Target, an FeS cluster biogenesis domain-containing protein from Bacillales: MNIRVTPSAKEALQNVEQNQMIQLSFDRGSCDIVNTIYEMKIISKRSLQPYEKVVTVEDLEFIVDDDMEEVYDNELVIDHAAGAFVFKNHNQIFNNRVGLRYINS

Starting design, an 81-residue minibinder: SELSPSESEEYREHDRINARSMELMRRVQDLFFELKRSRGRDGGRIRRELERAIREAEEFMRRNGFPGLFRVFMRRLRALQ

The site on the target had a hydrophobic centre (Phe26, Ile33, Val34, Ile37, Val71), an acidic edge (Asp67, Glu70) and an exposed strand running from Gln92 toward Asn96. Binder helix 1 crossed the strand and reached the centre, while helix 3 covered the centre and the acidic edge. All structures and outcomes here were computed by a prediction model, with nothing measured in a lab. Every mutation is in the binder.

## Design 1

p.Gly68Ala/p.Arg76Tyr rendered the binder more potent in predicted binding, and this became the current lead. Arg76 had formed salt bridges with target Asp65 and Asp67 but sat near the like-charged target Arg28. Tyr76 hydrogen-bonded to target Arg28 and Asp67 while still lying against Phe26 and Ile33, and Ala68 settled on target Glu70. Either mutation could have supplied the gain.

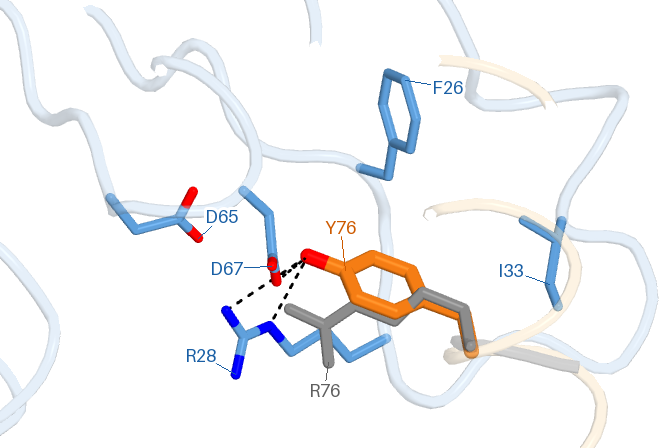
p.Arg76Tyr, with the old side chain gray, the new one orange, and target Phe26, Arg28, Ile33, Asp65 and Asp67 blue. Here and below, any dashes link polar atoms that lie close in one sampled model; some don't hold up in repeat predictions, and the text doesn't count them.

## Design 2

The p.Gln29Leu/p.Ala68Tyr variant, set against the current lead, was a weaker predicted binder. Gln29 had hydrogen-bonded to target Asp32 and the backbone of Ile33 and Val34, which a leucine side chain cannot do. That loss probably outweighed the wider contact of Tyr68 with target Glu70 and Val71.

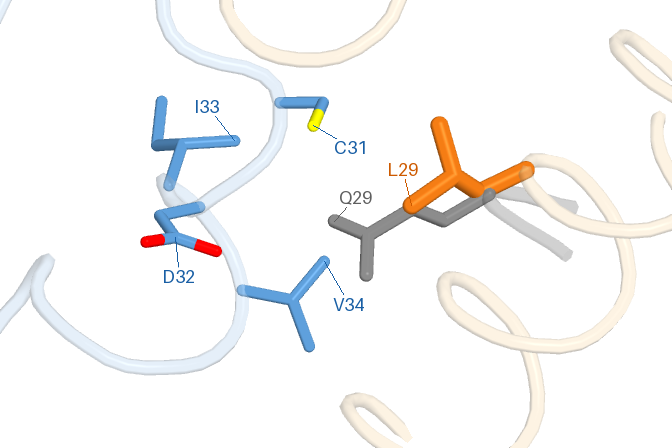
p.Gln29Leu beside target Cys31, Asp32, Ile33 and Val34.

## Design 3

p.Glu10Ala yielded a binder expected to grip the target about as firmly as the current lead, which was retained. The contact between Glu10 and target Ile93 disappeared, suggesting that it contributed little.

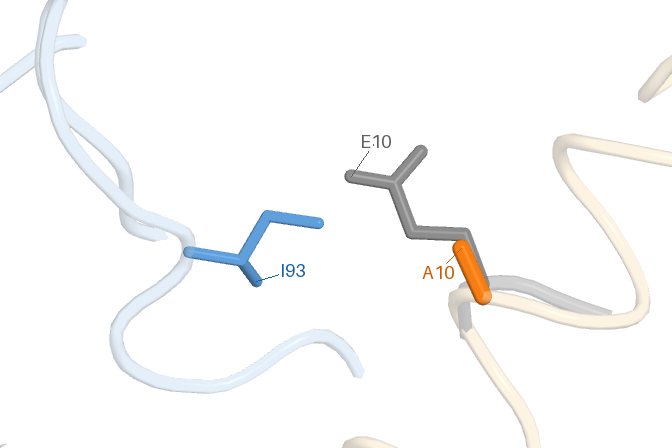
p.Glu10Ala beside target Ile93.

## Design 4

As for p.Leu69Trp/p.Tyr76Met, the binder ended up binding worse in the model. The bulky Trp69 exchanged contact with target Tyr38 for Tyr72. Met76 kept the hydrophobic contacts with target Phe26 and Ile33 but lost the hydrogen bonds to Arg28 and Asp67. Both crowding and the missing polar tip were plausible causes.

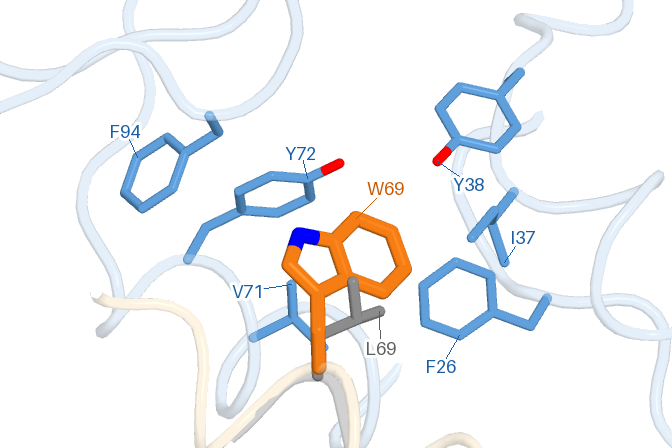
p.Leu69Trp among target Phe26, Ile37, Tyr38, Val71, Tyr72 and Phe94.

## Design 5

Engineered into the current lead, p.Phe33Ile/p.Ala68Leu/p.Leu80Gln greatly loosened predicted binding. Ile33 of the binder only grazed target Cys31, and the binder's N-terminus let go of target Ala82. Yet Leu68 added contact with target Val71, and Gln80 hydrogen-bonded to the backbone of target Ser30. These changes did not readily explain so large a drop.

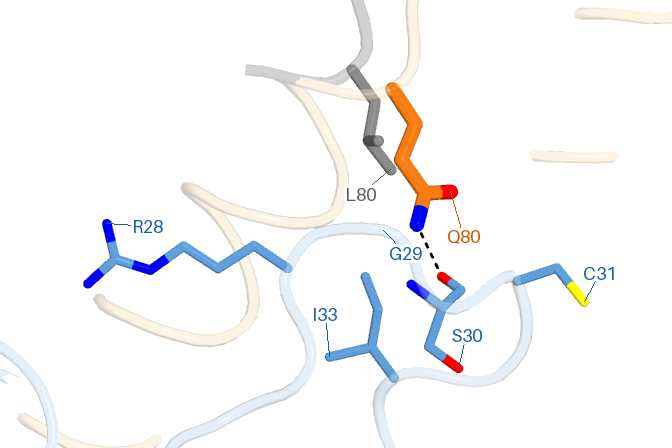
p.Leu80Gln near target Arg28, Gly29, Ser30, Cys31 and Ile33.

## Design 6

When it came to p.Glu10Asp/p.Arg71Gly/p.Tyr76Phe, computed binding got worse. Phe76 packed as tyrosine had but, lacking the hydroxyl, could not hydrogen-bond to target Arg28 and Asp67. Gly71 gave up a salt bridge with target Glu70 and may also have destabilized helix 3. Asp10 drew back from target Ile93, probably a lesser matter since alanine had been tolerated there.

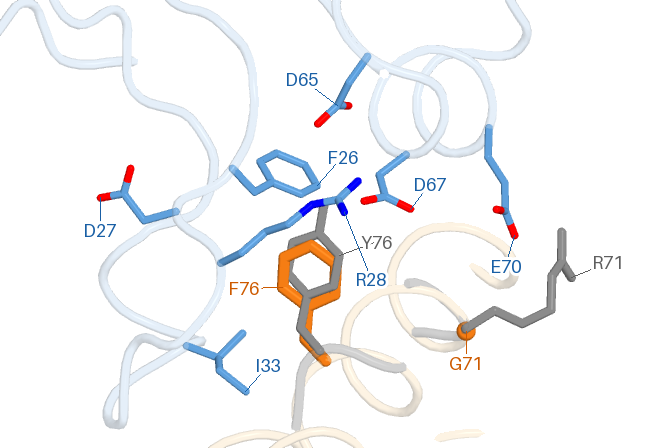
p.Arg71Gly/p.Tyr76Phe with target residues including Phe26, Arg28, Asp67 and Glu70.

## Design 7

p.Met25Leu/p.Ala68Lys/p.Tyr76Arg rendered the binder more potent in modelled binding, making this the current lead. Lys68 stayed against target Glu70 and reached Asp73 for a new salt bridge. The restored Arg76 paired with target Asp67, though again close to Arg28, while Leu25 only brushed target Val34 and Ile37. Added positive charge along the acidic edge was a likely benefit, but no mutation was tested alone.

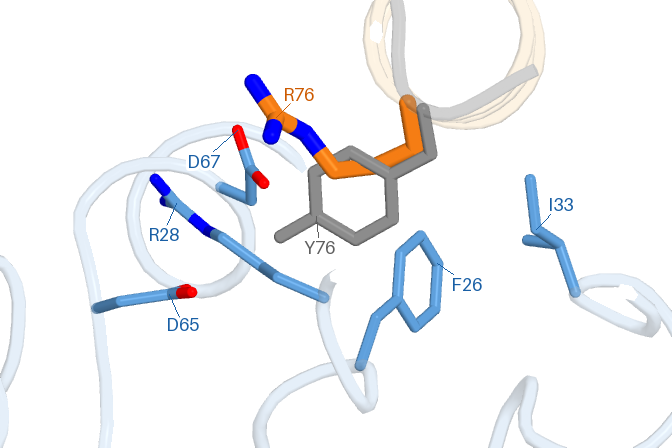
p.Tyr76Arg among target Phe26, Arg28, Ile33, Asp65 and Asp67.

## Design 8

The p.His14Asn variant was a stronger predicted binder than the current lead and replaced it. His14 had rested along the target strand, hydrogen-bonding to the backbone of Phe94. Asn14 bonded to the backbone of target Ile93, Phe94 and Asn96 and to the Asn96 side chain, while binder Tyr11 and Asn18 gained hydrogen bonds nearby. A compact amide, both donor and acceptor, apparently suited the exposed backbone better than a ring.

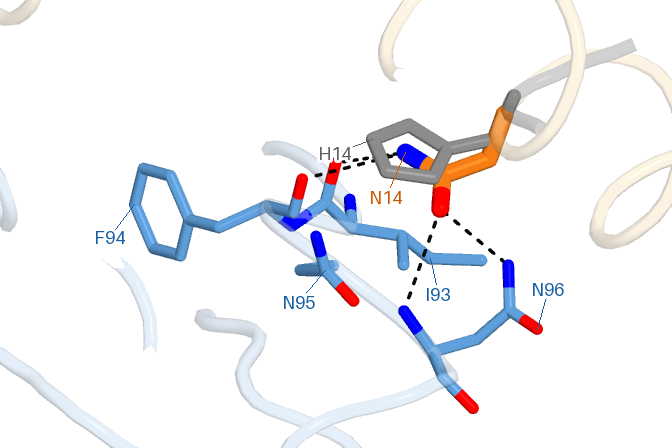
p.His14Asn against target Ile93, Phe94, Asn95 and Asn96.

## Design 9

p.Leu77Arg yielded a binder predicted to hold on about as firmly as the current lead, and it was not carried forward. Hydrophobic contact with target Ile33 gave way to a hydrogen bond with the backbone of target Cys31, seemingly an even trade.

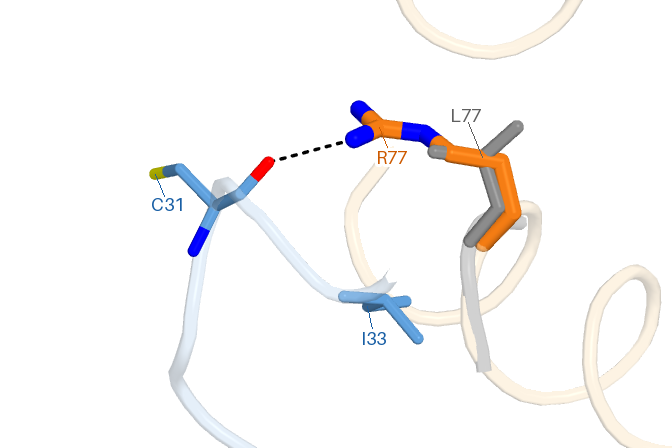
p.Leu77Arg beside target Cys31 and Ile33.

## Design 10

With p.Arg75Ile/p.Arg76Ala/p.Leu80Phe, the binder ended up with worse predicted binding. Removing the arginines erased their salt bridges to target Asp67 and, for Arg75, Glu70, and Ala76 scarcely reached target Phe26. Phe80 lay along target Gly29 to Cys31, which apparently did not compensate.

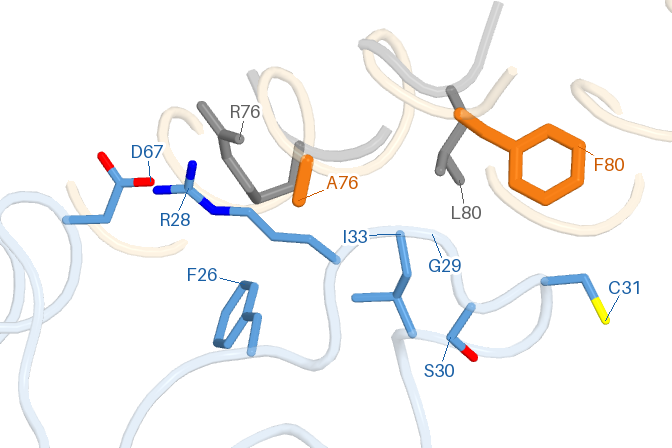
p.Arg76Ala/p.Leu80Phe with target Phe26, Arg28 through Cys31, Ile33 and Asp67.

## Design 11

Introduced into the current lead, p.Tyr11Leu/p.Val72Leu/p.Leu77Phe loosened modelled binding. Leu11 lost the ring's contacts with target Val86 and Ile93, Leu72 lost target Glu70, and Phe77 added target Val34. Reduced coverage of the strands was a plausible cause, as was extra bulk at binder position 72.

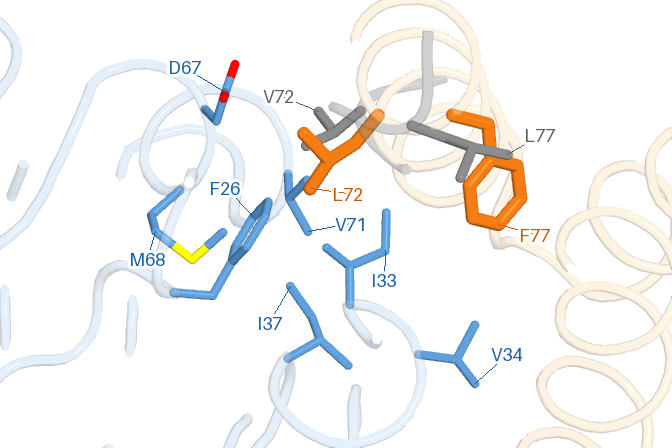
p.Val72Leu/p.Leu77Phe with target residues including Phe26, Ile33, Val34, Asp67 and Val71.

## Design 12

For p.Phe33Tyr/p.Leu77Phe, predicted binding stayed about where it was, and the current lead stood. Tyr33 added a hydrogen bond to the backbone of target Cys31, and Phe77 spanned target Ile33 and Val34, without evident benefit. This suggested that Phe77 had not been the main liability in design 11.

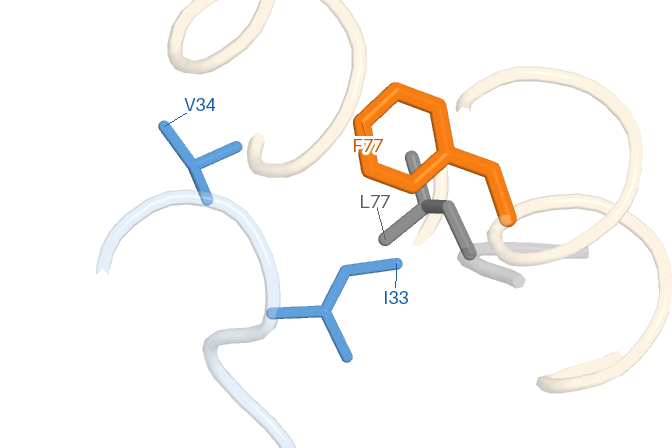
p.Leu77Phe against target Ile33 and Val34.

## Design 13

p.Leu3Phe/p.Arg71Ala rendered the binder less potent in computed binding. Phe3 touched target Ala81 as well as Ala82, while binder Ser1 lost its backbone hydrogen bond to the latter. Ala71 could not pair with target Glu70. As in design 6, losing that salt bridge accompanied a decline, though again alongside another change.

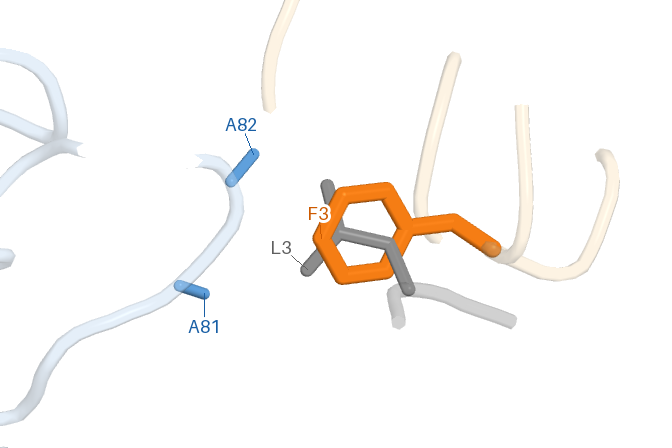
p.Leu3Phe beside target Ala81 and Ala82.

## Design 14

The p.Asn14Gly/p.Met22Phe/p.Leu25Met variant, set against the current lead, was a far weaker predicted binder. Gly14 had no side chain to bond with the target strand, and binder Tyr11 slipped off target Val86 and Ile93. Phe22 shifted from target Ile37 to Tyr38, while Met25 picked up Ile37. Loss of the Asn14 network, perhaps compounded by glycine's flexibility in a helix, seemed the likeliest cause.

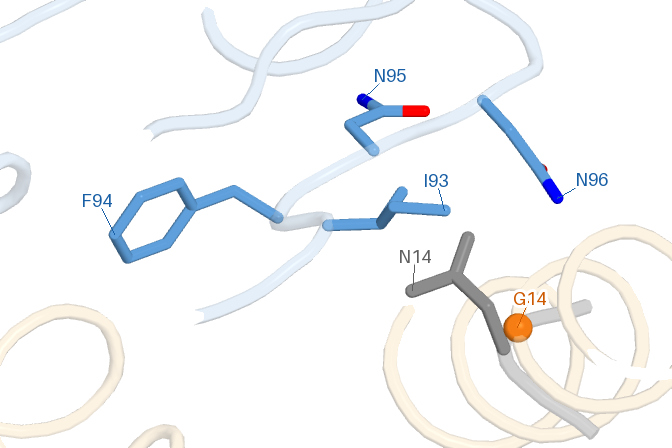
p.Asn14Gly facing target Ile93, Phe94, Asn95 and Asn96.

## Design 15

p.Asn14Phe/p.Met22Lys yielded a binder expected to grip less firmly than the current lead. Phe14 covered target Ile93 through Asn96 but offered no hydrogen bonds. Lys22 left the hydrophobic target Val34 and Ile37 for Tyr38. Each mutation arguably mismatched its surroundings, placing a nonpolar ring on polar backbone or a charge beside a nonpolar patch.

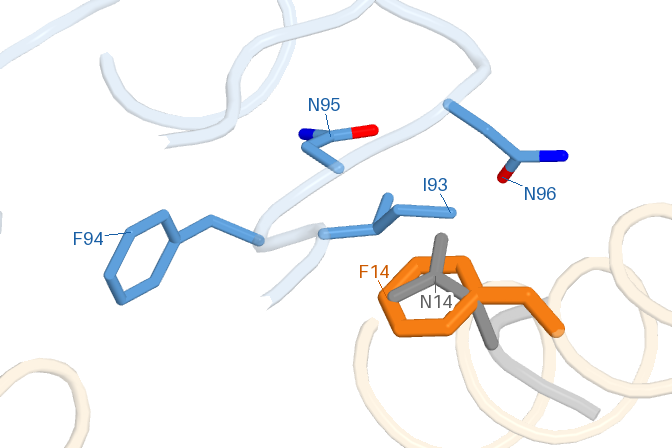
p.Asn14Phe against target Ile93, Phe94, Asn95 and Asn96.

## Design 16

As for p.Arg26Asp, the binder ended up binding about as well as before in the model, and the mutation was not kept. The salt bridge to target Asp32 vanished, while contact with target Val34 remained. Tolerance of a charge reversal suggested that this bridge was dispensable.

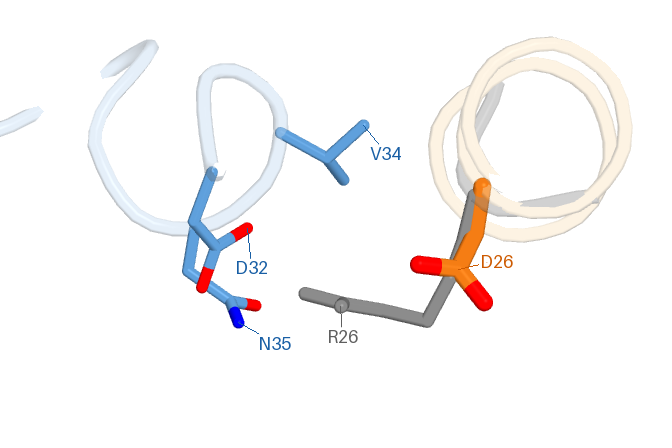
p.Arg26Asp near target Asp32, Val34 and Asn35.

## Design 17

Built into the current lead, p.Leu3Phe/p.Tyr11Ser/p.Arg76His loosened predicted binding. Phe3 made no lasting contact. Ser11 hydrogen-bonded to target Asn96 but left Val86 and Ile93, and binder Asn14 lost part of its network. His76 replaced the salt bridge to target Asp67 with a hydrogen bond. The cost may have been shared between the strand and the acidic edge.

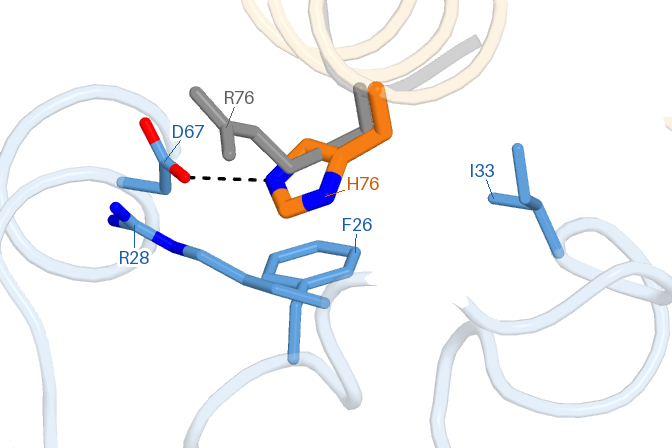
p.Arg76His among target Phe26, Arg28, Ile33 and Asp67.

## Design 18

When it came to p.Glu2Asn, computed binding was essentially unchanged, and the current lead remained. Neither side chain engaged the target consistently. The backbone hydrogen bond between binder Ser1 and target Ala82 disappeared without apparent cost, as it had in design 9.

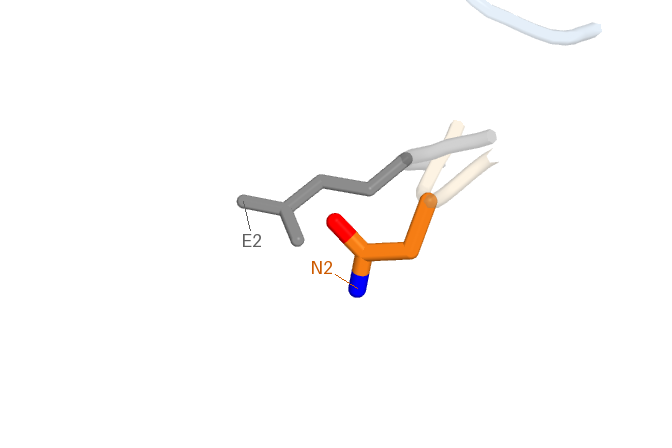
p.Glu2Asn, with no target residue near enough to show.

## Design 19

p.Phe33Val rendered the binder neither more nor less potent in predicted binding, and it was not adopted. Val33 lost the ring's contact with target Cys31. This tolerance of a smaller branched residue hinted that the drop in design 5 owed more to binder Leu68, Gln80 or the combination.

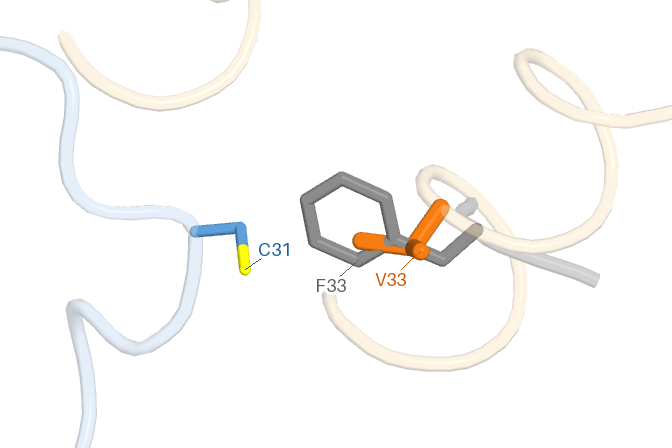
p.Phe33Val near target Cys31.

## The final design

Design 8 was the best overall, with far better predicted binding than the start. Its net mutations were p.His14Asn/p.Met25Leu/p.Gly68Lys, position 76 having returned to arginine.

Final sequence: SELSPSESEEYRENDRINARSMELLRRVQDLFFELKRSRGRDGGRIRRELERAIREAEEFMRRNGFPKLFRVFMRRLRALQ

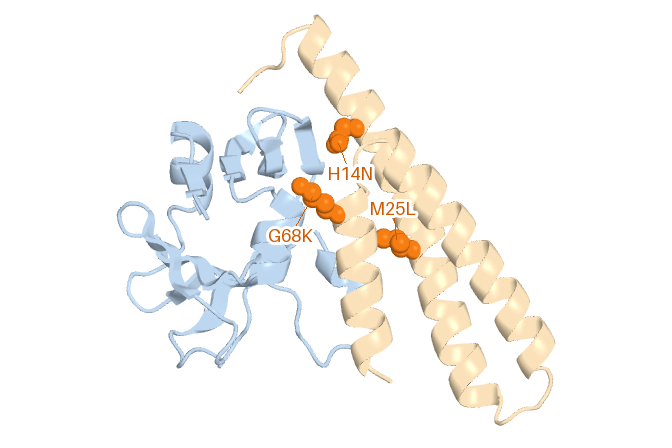
The final complex, with the target pale blue, the binder pale orange and the side chains of p.His14Asn/p.Met25Leu/p.Gly68Lys as orange spheres.

## What the target wants

Along the target strand, the predictions favored a small amide at binder position 14, the only gain traced to a single mutation, with the aromatic Tyr11 beside it. Along the acidic edge, they favored long basic side chains: binder Lys68, Arg71, Arg75 and Arg76, facing target Asp67, Glu70 and Asp73. Tyrosine was also workable at position 76. Over the centre, they favored keeping the modestly sized hydrophobic binder residues Met22, Leu69 and Val72, with Gln29 bonding to the target backbone. Apart from the gain at position 14, these preferences were inferred from combined mutations.

Binder positions 2, 10, 26, 33 and 77 tolerated individual substitutions without improving. The predictions disfavored designs that put glycine or phenylalanine at 14, removed the ring at 11 or the amide at 29, enlarged 69 or 72, placed a bulky uncharged residue at 68, or stripped the arginines from 71 or 75.